Interviewer: The target is a DUF7344 domain-containing protein from Haladaptatus: MTNSPNVSDDTTAQLDQIFDILAHNHRRHALSYLIARDDGVASITELLECVGESAPDGVTGDTDSESTKNLQLSLTHIHLPKMDAAGIIDYDTRSETAHYHETRRLEQYLALAEKIGVQG

The starting nanobody, numbered sequentially along its chain, is: QVQLVESGGGLVQAGGSLRLSCAASGSIDVGSVMGWYRQAPGKQREVVATSLRSGGTYYADSVKGRFTISRDNDKNTVDLQMNNLKPEDTADYYCRAVELSVTGPRKRYWGQGTQVTVSS

Predicted complex (target, then binder):
């Protein structure tokens, strides 16, 4: 009995992993920002601002400090580590940066979500 | 084929305002991410503001509280309202769009630029 799945099982695991990453709005926003960067790199501050500024009013710095603190904690302790474990980004906690690794299948699925109006 | 056309640049006194506009032609739904970059003489091009289709925004620290990015998906435009302009805001301003594709690789577009000169 083999200990490793076949190629199709590996492909299924990768697909499940990508869908799991894309299943959260904040992860989709962070990835959209990272993908747009020419070098694929952003600071945690940039990502926090981009994710936290999803509201229609768009006022920078108009924050409930408890809400901003909770978003920062979830981004740094849940979302970025999850994307790092999936191999989608390198999350460097010392430099507080994320580096996106080009993942064409993820970009295709993200594009589809945007075109069918997931955000609206 | 997508083309980006900027308008609204010009000469303005310090403390004044300008509104830049960027229209995307050749596609109704061109940008997953749109934004503005600038390049002062002898300097590298730098990000000024970014707008995600999903609504998230990012601003460079040097323009926060003075500049506001907005997009109009019906007109396929992205605008930059620049208030309280300073001489250090003098630069060529470039529209940028990044299109994610369901069937192919992402595409990146630059406009030709519009000059902003802020006199003291």
């Amino acid at each position: 009995m083999t200990n490793s799945p076949n190629v199709s099982d590996d492909t299924t695991a990768q697909l499940d992993q990508i869908f799991d990453i894309l299943a959260h709005n904040h992860r989709r926003h962070a990835l959209s920002y990272l993908i747009a960067r020419d070098d694929g790199v952003a600071s945690i501050t940039e990502l926090l601002e981009c994710v936290g500024e999803s509201a229609p009013d768009g006022v920078t710095g108009d924050t409930d400090s408890e809400s901003t603190k909770n978003l920062q904690l979830s981004l740094t302790h849940i979302h970025l580590p999850k994307m790092d474990a999936a191999g989608i980004i390198d999350y460097d906690t010392r430099s507080e940066t994320a580096h996106y690794h080009e993942t064409r299948r993820l970009e295709q699925y993200l594009a589809l979500a945007e075109k069918i109006g997931v955000q609206g | 084929q997508v083309q980006l056309v900027e308008s609204g640049g010009g000469l303005v006194q310090a403390g004044g305002s300008l509104r830049l506009s960027c229209a995307a032609s050749g596609s109704i739904d061109v940008g997953s991410v749109m934004g503005w970059y600038r390049q002062a003489p002898g300097k590298q091009r730098e990000v000024v503001a970014t707008s995600l289709r999903s609504g998230g925004t990012y601003y460079a620290d040097s323009v926060k509280g003075r500049f506001t990015i907005s997009r109009d998906n019906d007109k396929n435009t992205v605008d930059l309202q620049m208030n309280n302009l300073k001489p250090e805001d003098t630069a060529d301003y470039y529209c940028r769009a990044v299109e994610l594709s369901v069937t192919g690789p992402r595409k990146r577009y630059w406009g030709q630029g519009t000059q902003v000169t802020v006199s003291s």

Designer: Every structure and outcome here is a computed prediction, with no binding measurements behind it.

Interviewer: With D29W, V33W and Y58L, does the nanobody hold onto the target as well as the starting template?

Designer: No, it is predicted to hold on less well. In CDR1, W29 reaches target V118, but W33 loses target S32 and keeps only A36. In CDR2, L58 gives up target E49, while binder L52 stops packing on target H29 and binder S54 loses its hydrogen bond there. These losses may outweigh the new contact.

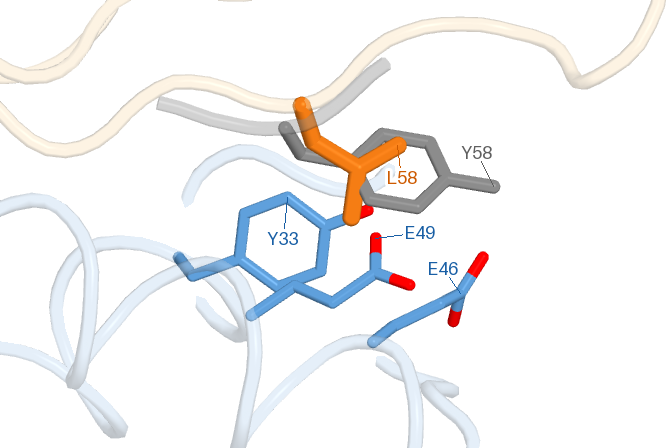
Y58L beside target Y33, E46 and E49, with the old side chain gray, the new one orange and target residues blue. These views use one predicted model apiece and draw its polar contacts as dashes; the text follows the consensus of the predictions, so the two can differ.

Interviewer: Is the design with G56K, V98I and G104A the better binder?

Designer: No, it is predicted worse. In CDR2, K56 reaches target E53 and S54, hydrogen-bonding to the E53 backbone, but binder S54 lets go of target H29. In CDR3, I98 meets target A36 as valine does, and A104 stays peripheral. A side chain at 56 may disturb its neighbors.

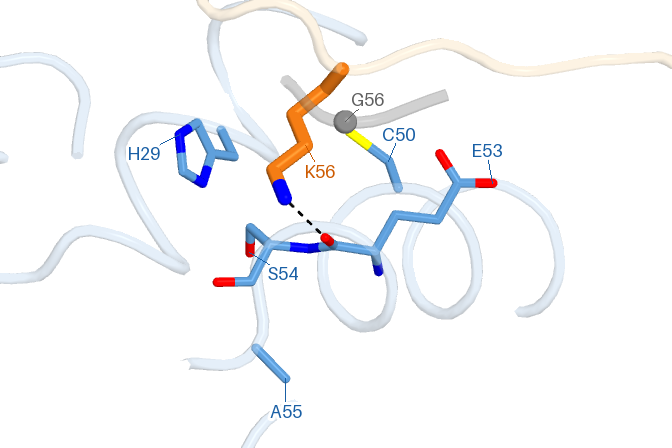
G56K among target H29, C50, E53 and S54.

Interviewer: True or false: with G56F, Y58L and S101G, the design binds less tightly than the template.

Designer: True, far less tightly in the prediction. F56 settles against target H29, E53 and S54, while binder S54 again loses H29. L58 trades target E46 for C50, and CDR3 position 101 remains marginal. Binder D61 also comes near target E49, so repulsion between acids may contribute.

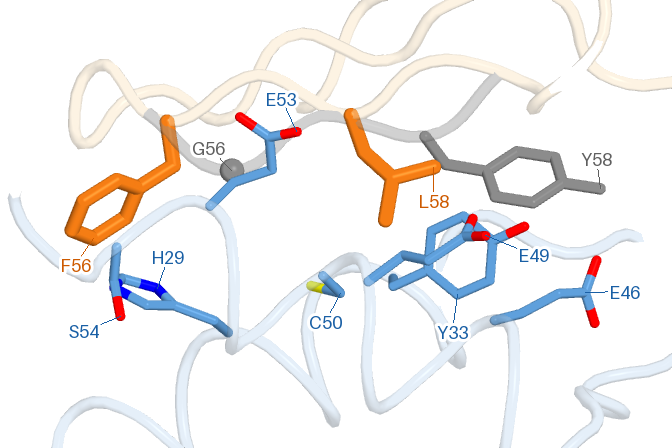
Y58L and G56F near target H29, Y33, E49 and E53.

Interviewer: If the binder carried V33L, Y58L and S101F, would binding get stronger?

Designer: No, it is expected to weaken. L33 exchanges target S32 for Y33, L58 adds target C50, and F101 only grazes the surface. Binder T50 loses target Y33, perhaps crowded out by the leucines, and binder R53 loses its salt bridge to target E114.

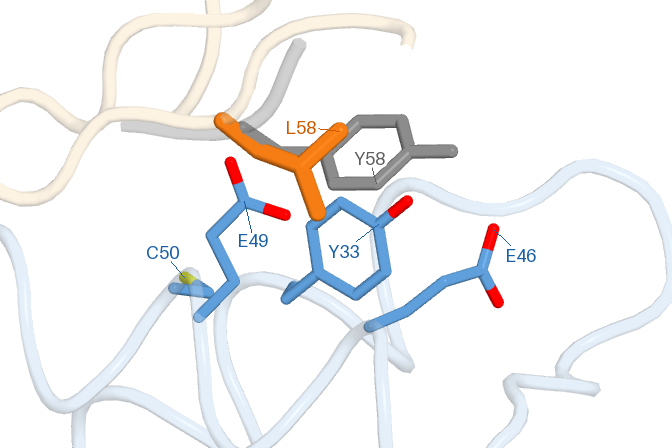
Y58L with target Y33, E46, E49 and C50.

Interviewer: Classify S54D, Y58F and R108F together as affinity-enhancing, affinity-reducing or neutral.

Designer: Neutral, as modelled, so the template stays. F58 retains target Y33, E46 and E49, suggesting that the tyrosine hydroxyl is dispensable. D54 touches target H29 without serine's hydrogen bond, and salt bridges to target E114 and E102 disappear. New packing between CDR3's F108 and target A36 may compensate.

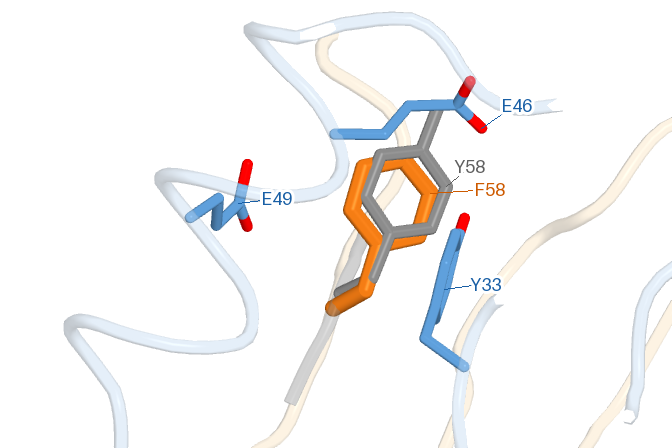
Y58F next to target Y33, E46 and E49.

Interviewer: Is binding preserved with V33F, L100V and T103K?

Designer: No, predicted binding is greatly reduced. F33 loses target A36 and hardly reaches target S32. In CDR3, the shorter V100 keeps target A111 but drops L110, and K103 loses the backbone hydrogen bond to target R104. Binder S32 and R53 also lose their bonds to target E114, so the damage spans all three loops.

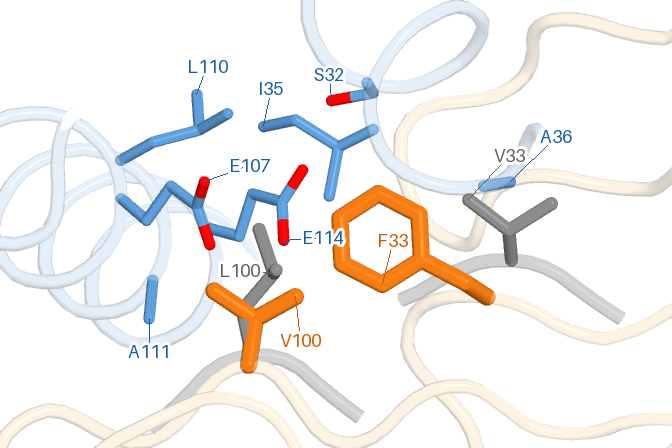
L100V and V33F with target S32, A36, L110 and A111.

Interviewer: Does a design with S32L, Y58F and R106V hold on as well as before?

Designer: Yes, and it is predicted to hold even better, so it becomes the template. F58 keeps tyrosine's partners. In CDR1, L32 gives up the hydrogen bond to target E114. In CDR3, V106 still rests on target I35 and E107 but loses the salt bridges to E102 and E107. Binder R108 takes over the hydrogen bond to target I35's backbone, and binder V30 gains target K115. This mixed exchange doesn't clearly explain the improvement.

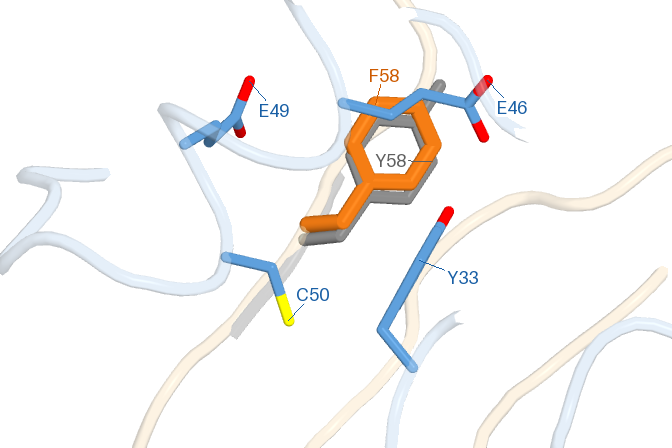
Y58F among target Y33, E46, E49 and C50.

Interviewer: Does adding S54R, G104R and V106K make a better binder?

Designer: Yes, it is predicted better, and all three carry forward. R54 swaps serine's contacts with target H29 for packing and a salt bridge with E114. K106 restores the bridges to target E102 and E107, while binder R104 finds no steady partner. Binder L32 now reaches target L110. Matching positive side chains to these glutamates plausibly drives the gain.

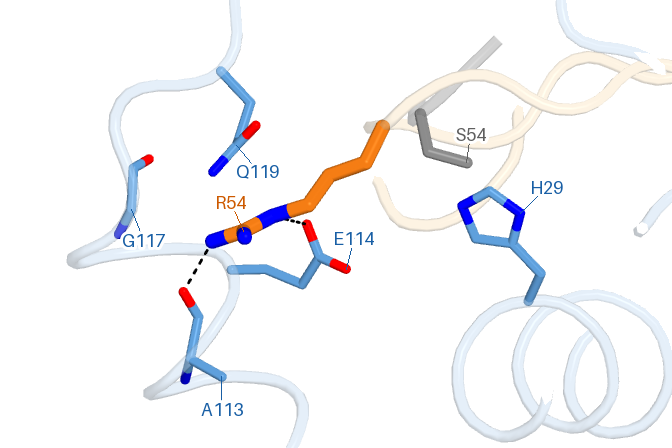
S54R near target H29, A113 and E114.

Interviewer: True or false: V98T with V102K binds less tightly than this template.

Designer: True, predicted binding is far weaker. No reliable bound arrangement emerges, so the new contacts are unknown. In the template, CDR3's V102 lies against target A111 and L112, and V98 against target A36. A charged lysine may be a poor fit for the nonpolar patch at target A111 and L112.

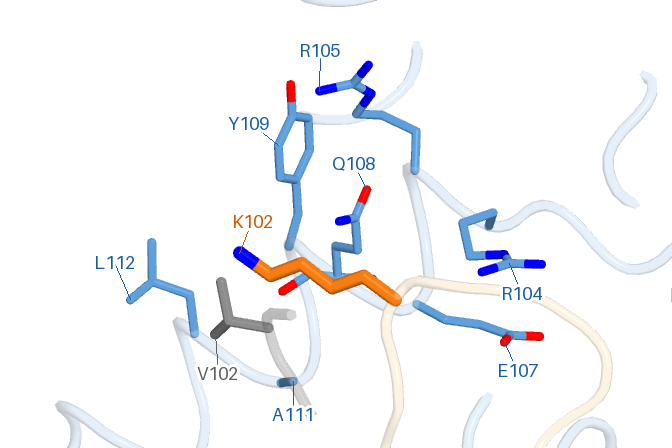
V102K laid onto the template's pose, beside target Q108, A111 and L112.

Interviewer: Would G31I with V98T strengthen binding?

Designer: Yes, computed binding gets stronger, and this is the new template. I31 in CDR1 makes no lasting contact, and T98 meets target A36 as valine does. The benefit may be indirect, since binder V33 gains target S32 and binder L52 gains target Y33. With V98T tolerated here, V102K looks like the previous design's main problem.

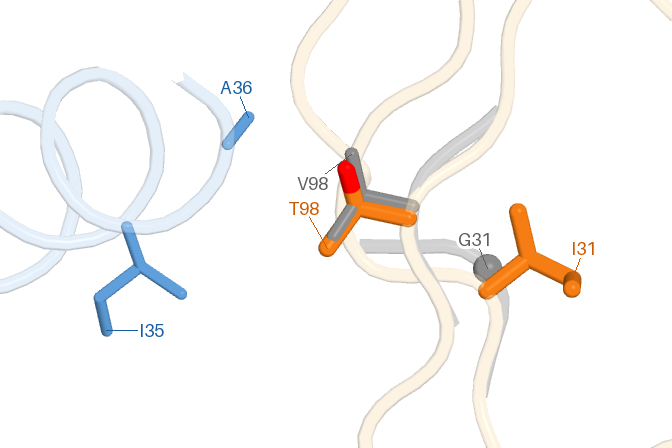
V98T and G31I with target I35 and A36.

Interviewer: How would you classify G56L with F58Y: enhancing, reducing or neutral?

Designer: Affinity-reducing, by prediction. Y58 has the same partners as phenylalanine. L56 presses on target H29, which glycine only skims, while binder R54 loses its packing on target E114 and binder V33 loses target S32. Again, bulk at 56 may unsettle nearby contacts.

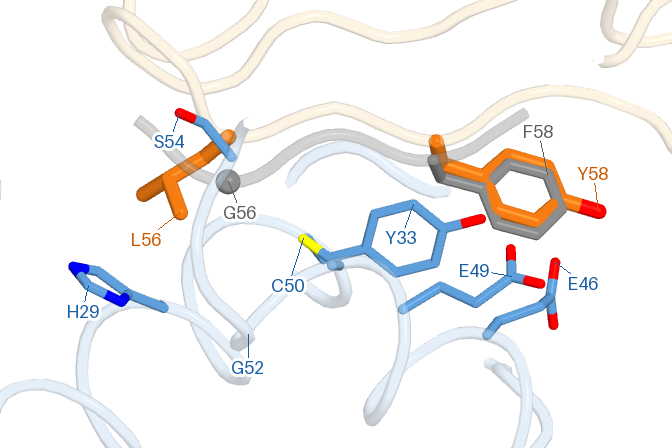
F58Y and G56L beside target H29, Y33, E46 and E49.

Interviewer: Is binding preserved with R54S, T98V and K106P?

Designer: No, it is predicted to fall. Binder S54 hydrogen-bonds to target H29 but lacks arginine's contacts with E114. P106 still touches target E107, yet loses I35 and the bridges to E102 and E107. V98 stays on target A36. Losing the charge pairs is a likely cause, though proline may also strain the loop.

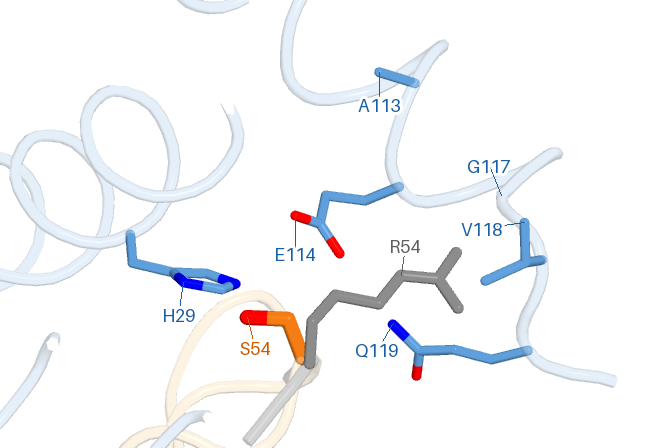
R54S with target H29, A113 and E114.

Interviewer: With V30L and F58I, does the binder still hold on as well?

Designer: Yes, about as well in the model, and the template is unchanged. In CDR1, L30 keeps target K115 and adds E114. I58 retains target Y33 and E49 while trading E46 for C50, and binder L100 loses target E107. An aromatic ring at 58 seems optional, at least alongside L30.

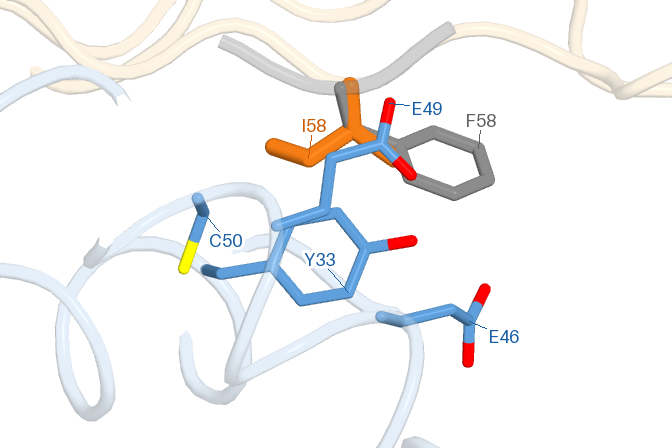
F58I beside target Y33, E46, E49 and C50.

Interviewer: Is the design with L52F, R53L and G56P the better binder?

Designer: No, it is predicted worse. All three sit in CDR2. F52 exchanges target H29 for A36, L53 touches target E114 but cannot form arginine's salt bridge, and P56 leans on target C50. Binder L32, V33 and T50 each lose packing, suggesting that the altered loop disturbs the wider fit.

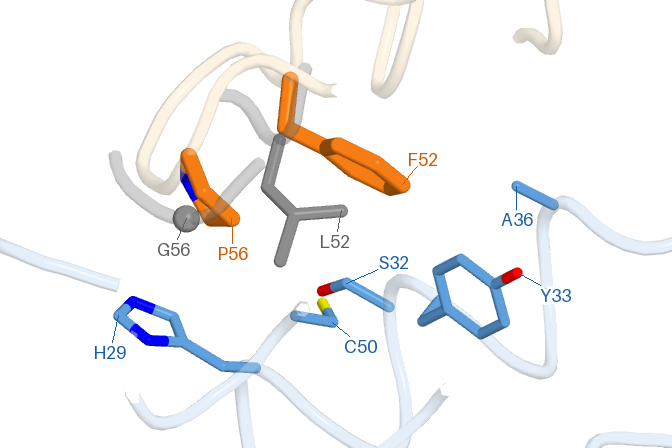
L52F and G56P among target H29, S32, Y33, A36 and C50.

Interviewer: True or false: L32F, T98E and R104K together loosen binding.

Designer: True, and the predicted loss is large. F32 trades target I35 for E114, K104 keeps the backbone hydrogen bond to target R104, and binder L100 loses target A111. E98 still meets target A36, but placing a charge against alanine's methyl group may be costly.

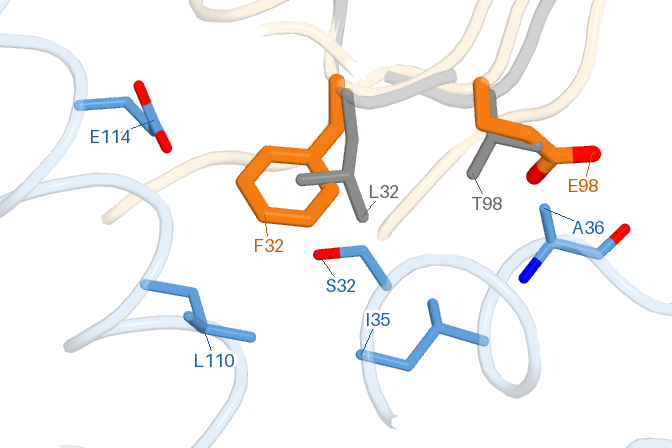
L32F and T98E near target I35, A36, L110 and E114.

Interviewer: If the binder carried L52F, R96Y and L100W, would it bind more strongly?

Designer: No, it is expected to weaken sharply, and the model cannot place it with confidence. In the template, CDR3's R96 forms a salt bridge with target D38, which tyrosine cannot reproduce. Binder L52 and L100 both fit against target helices, where larger rings may lack room.

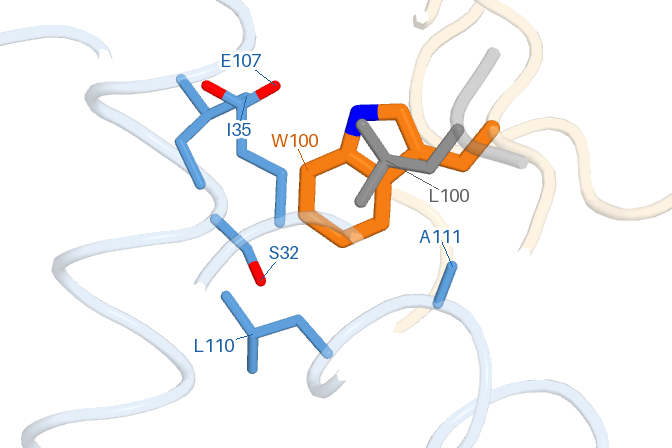
L100W with target I35, E107, L110 and A111.

Interviewer: Are V30I, L52F and G55R together enhancing, reducing or neutral?

Designer: They reduce predicted affinity. I30 adds target E114, F52 swaps target H29 for C50, and R55 in CDR2 merely brushes the surface. As in the earlier F52 complex, binder V33 loses target S32 and binder T50 loses target Y33, which points toward the ring being too bulky. Binder Y59 also loses its backbone hydrogen bond to target E49.

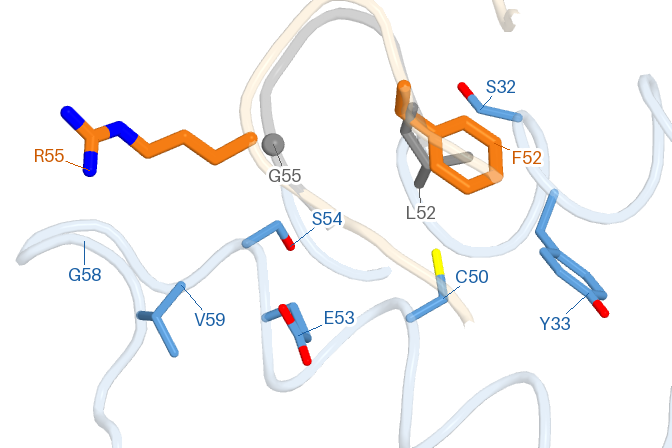
L52F and G55R beside target S32, Y33, C50 and E53.

Interviewer: Is binding preserved with Y59D, S101T and T103S?

Designer: Yes, modelled binding is essentially preserved, and the template stays. D59 in CDR2 keeps the backbone hydrogen bond to target E49 despite their like charges. T101 keeps the one to target R104, which position 103 only grazes either way. Backbone bonds need no particular side chain, which may explain the tolerance.

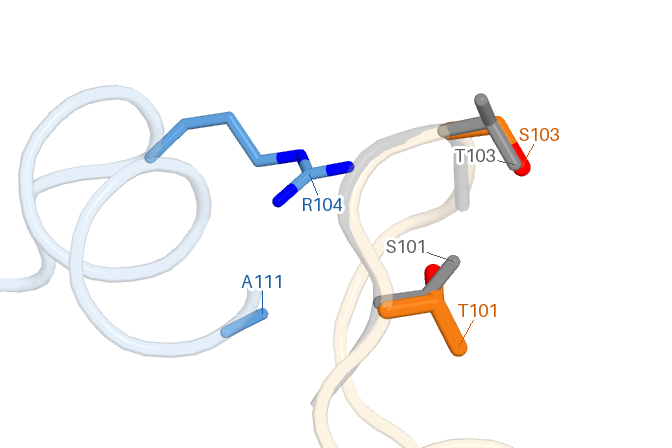
S101T and T103S near target R104 and A111.

Interviewer: With Y59N, T103I and K106R, does it hold on as well as before?

Designer: Yes, it is predicted to hold about equally, so these mutations aren't carried forward. N59 retains the backbone bond to target E49, and I103 stays peripheral. R106 shifts its packing from target I35 to E102 but still bridges to E102 and E107, so either positive residue seems to serve.

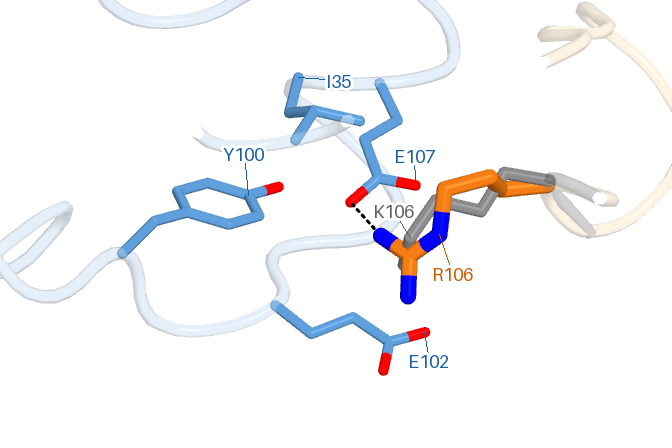
K106R with target I35, E102 and E107.

Interviewer: Which design is best overall?

Designer: The one carrying G31I, S32L, S54R, Y58F, V98T, G104R and R106K relative to the start. It is predicted to bind far better, with a confidently modelled interface.

Its sequence is: QVQLVESGGGLVQAGGSLRLSCAASGSIDVILVMGWYRQAPGKQREVVATSLRRGGTFYADSVKGRFTISRDNDKNTVDLQMNNLKPEDTADYYCRATELSVTRPKKRYWGQGTQVTVSS

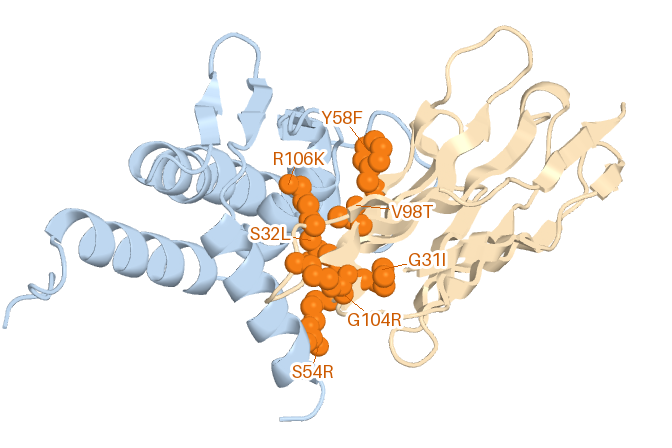
The final complex, with the target pale blue, the binder pale orange and side chains that differ from the start as orange spheres.

Interviewer: What does this target want from a binder?

Designer: The predictions favor positive side chains facing its acids: binder R53 and R54 at target E114, lysine or arginine at 106 for target E102 and E107, binder R96 and R108 at target D38, and framework K64 at target E49.

Against the helices, they favor moderately sized nonpolar residues. Binder L32 and L100 share target L110, binder V102 covers target A111 and L112, and binder L52 spans target H29, S32 and Y33. Binder V33 and the small, uncharged T98 meet target A36. Phenylalanine suits 58 against target Y33, while binder 59 and 101 bond through their backbones and accept some variation.

Because the mutations come in groups, individual blame is uncertain. Still, the predictions favor keeping glycine at 56 and leucine at 100, and avoiding larger residues at 33 and 52, leucine at 58, glutamate at 98 and lysine at 102.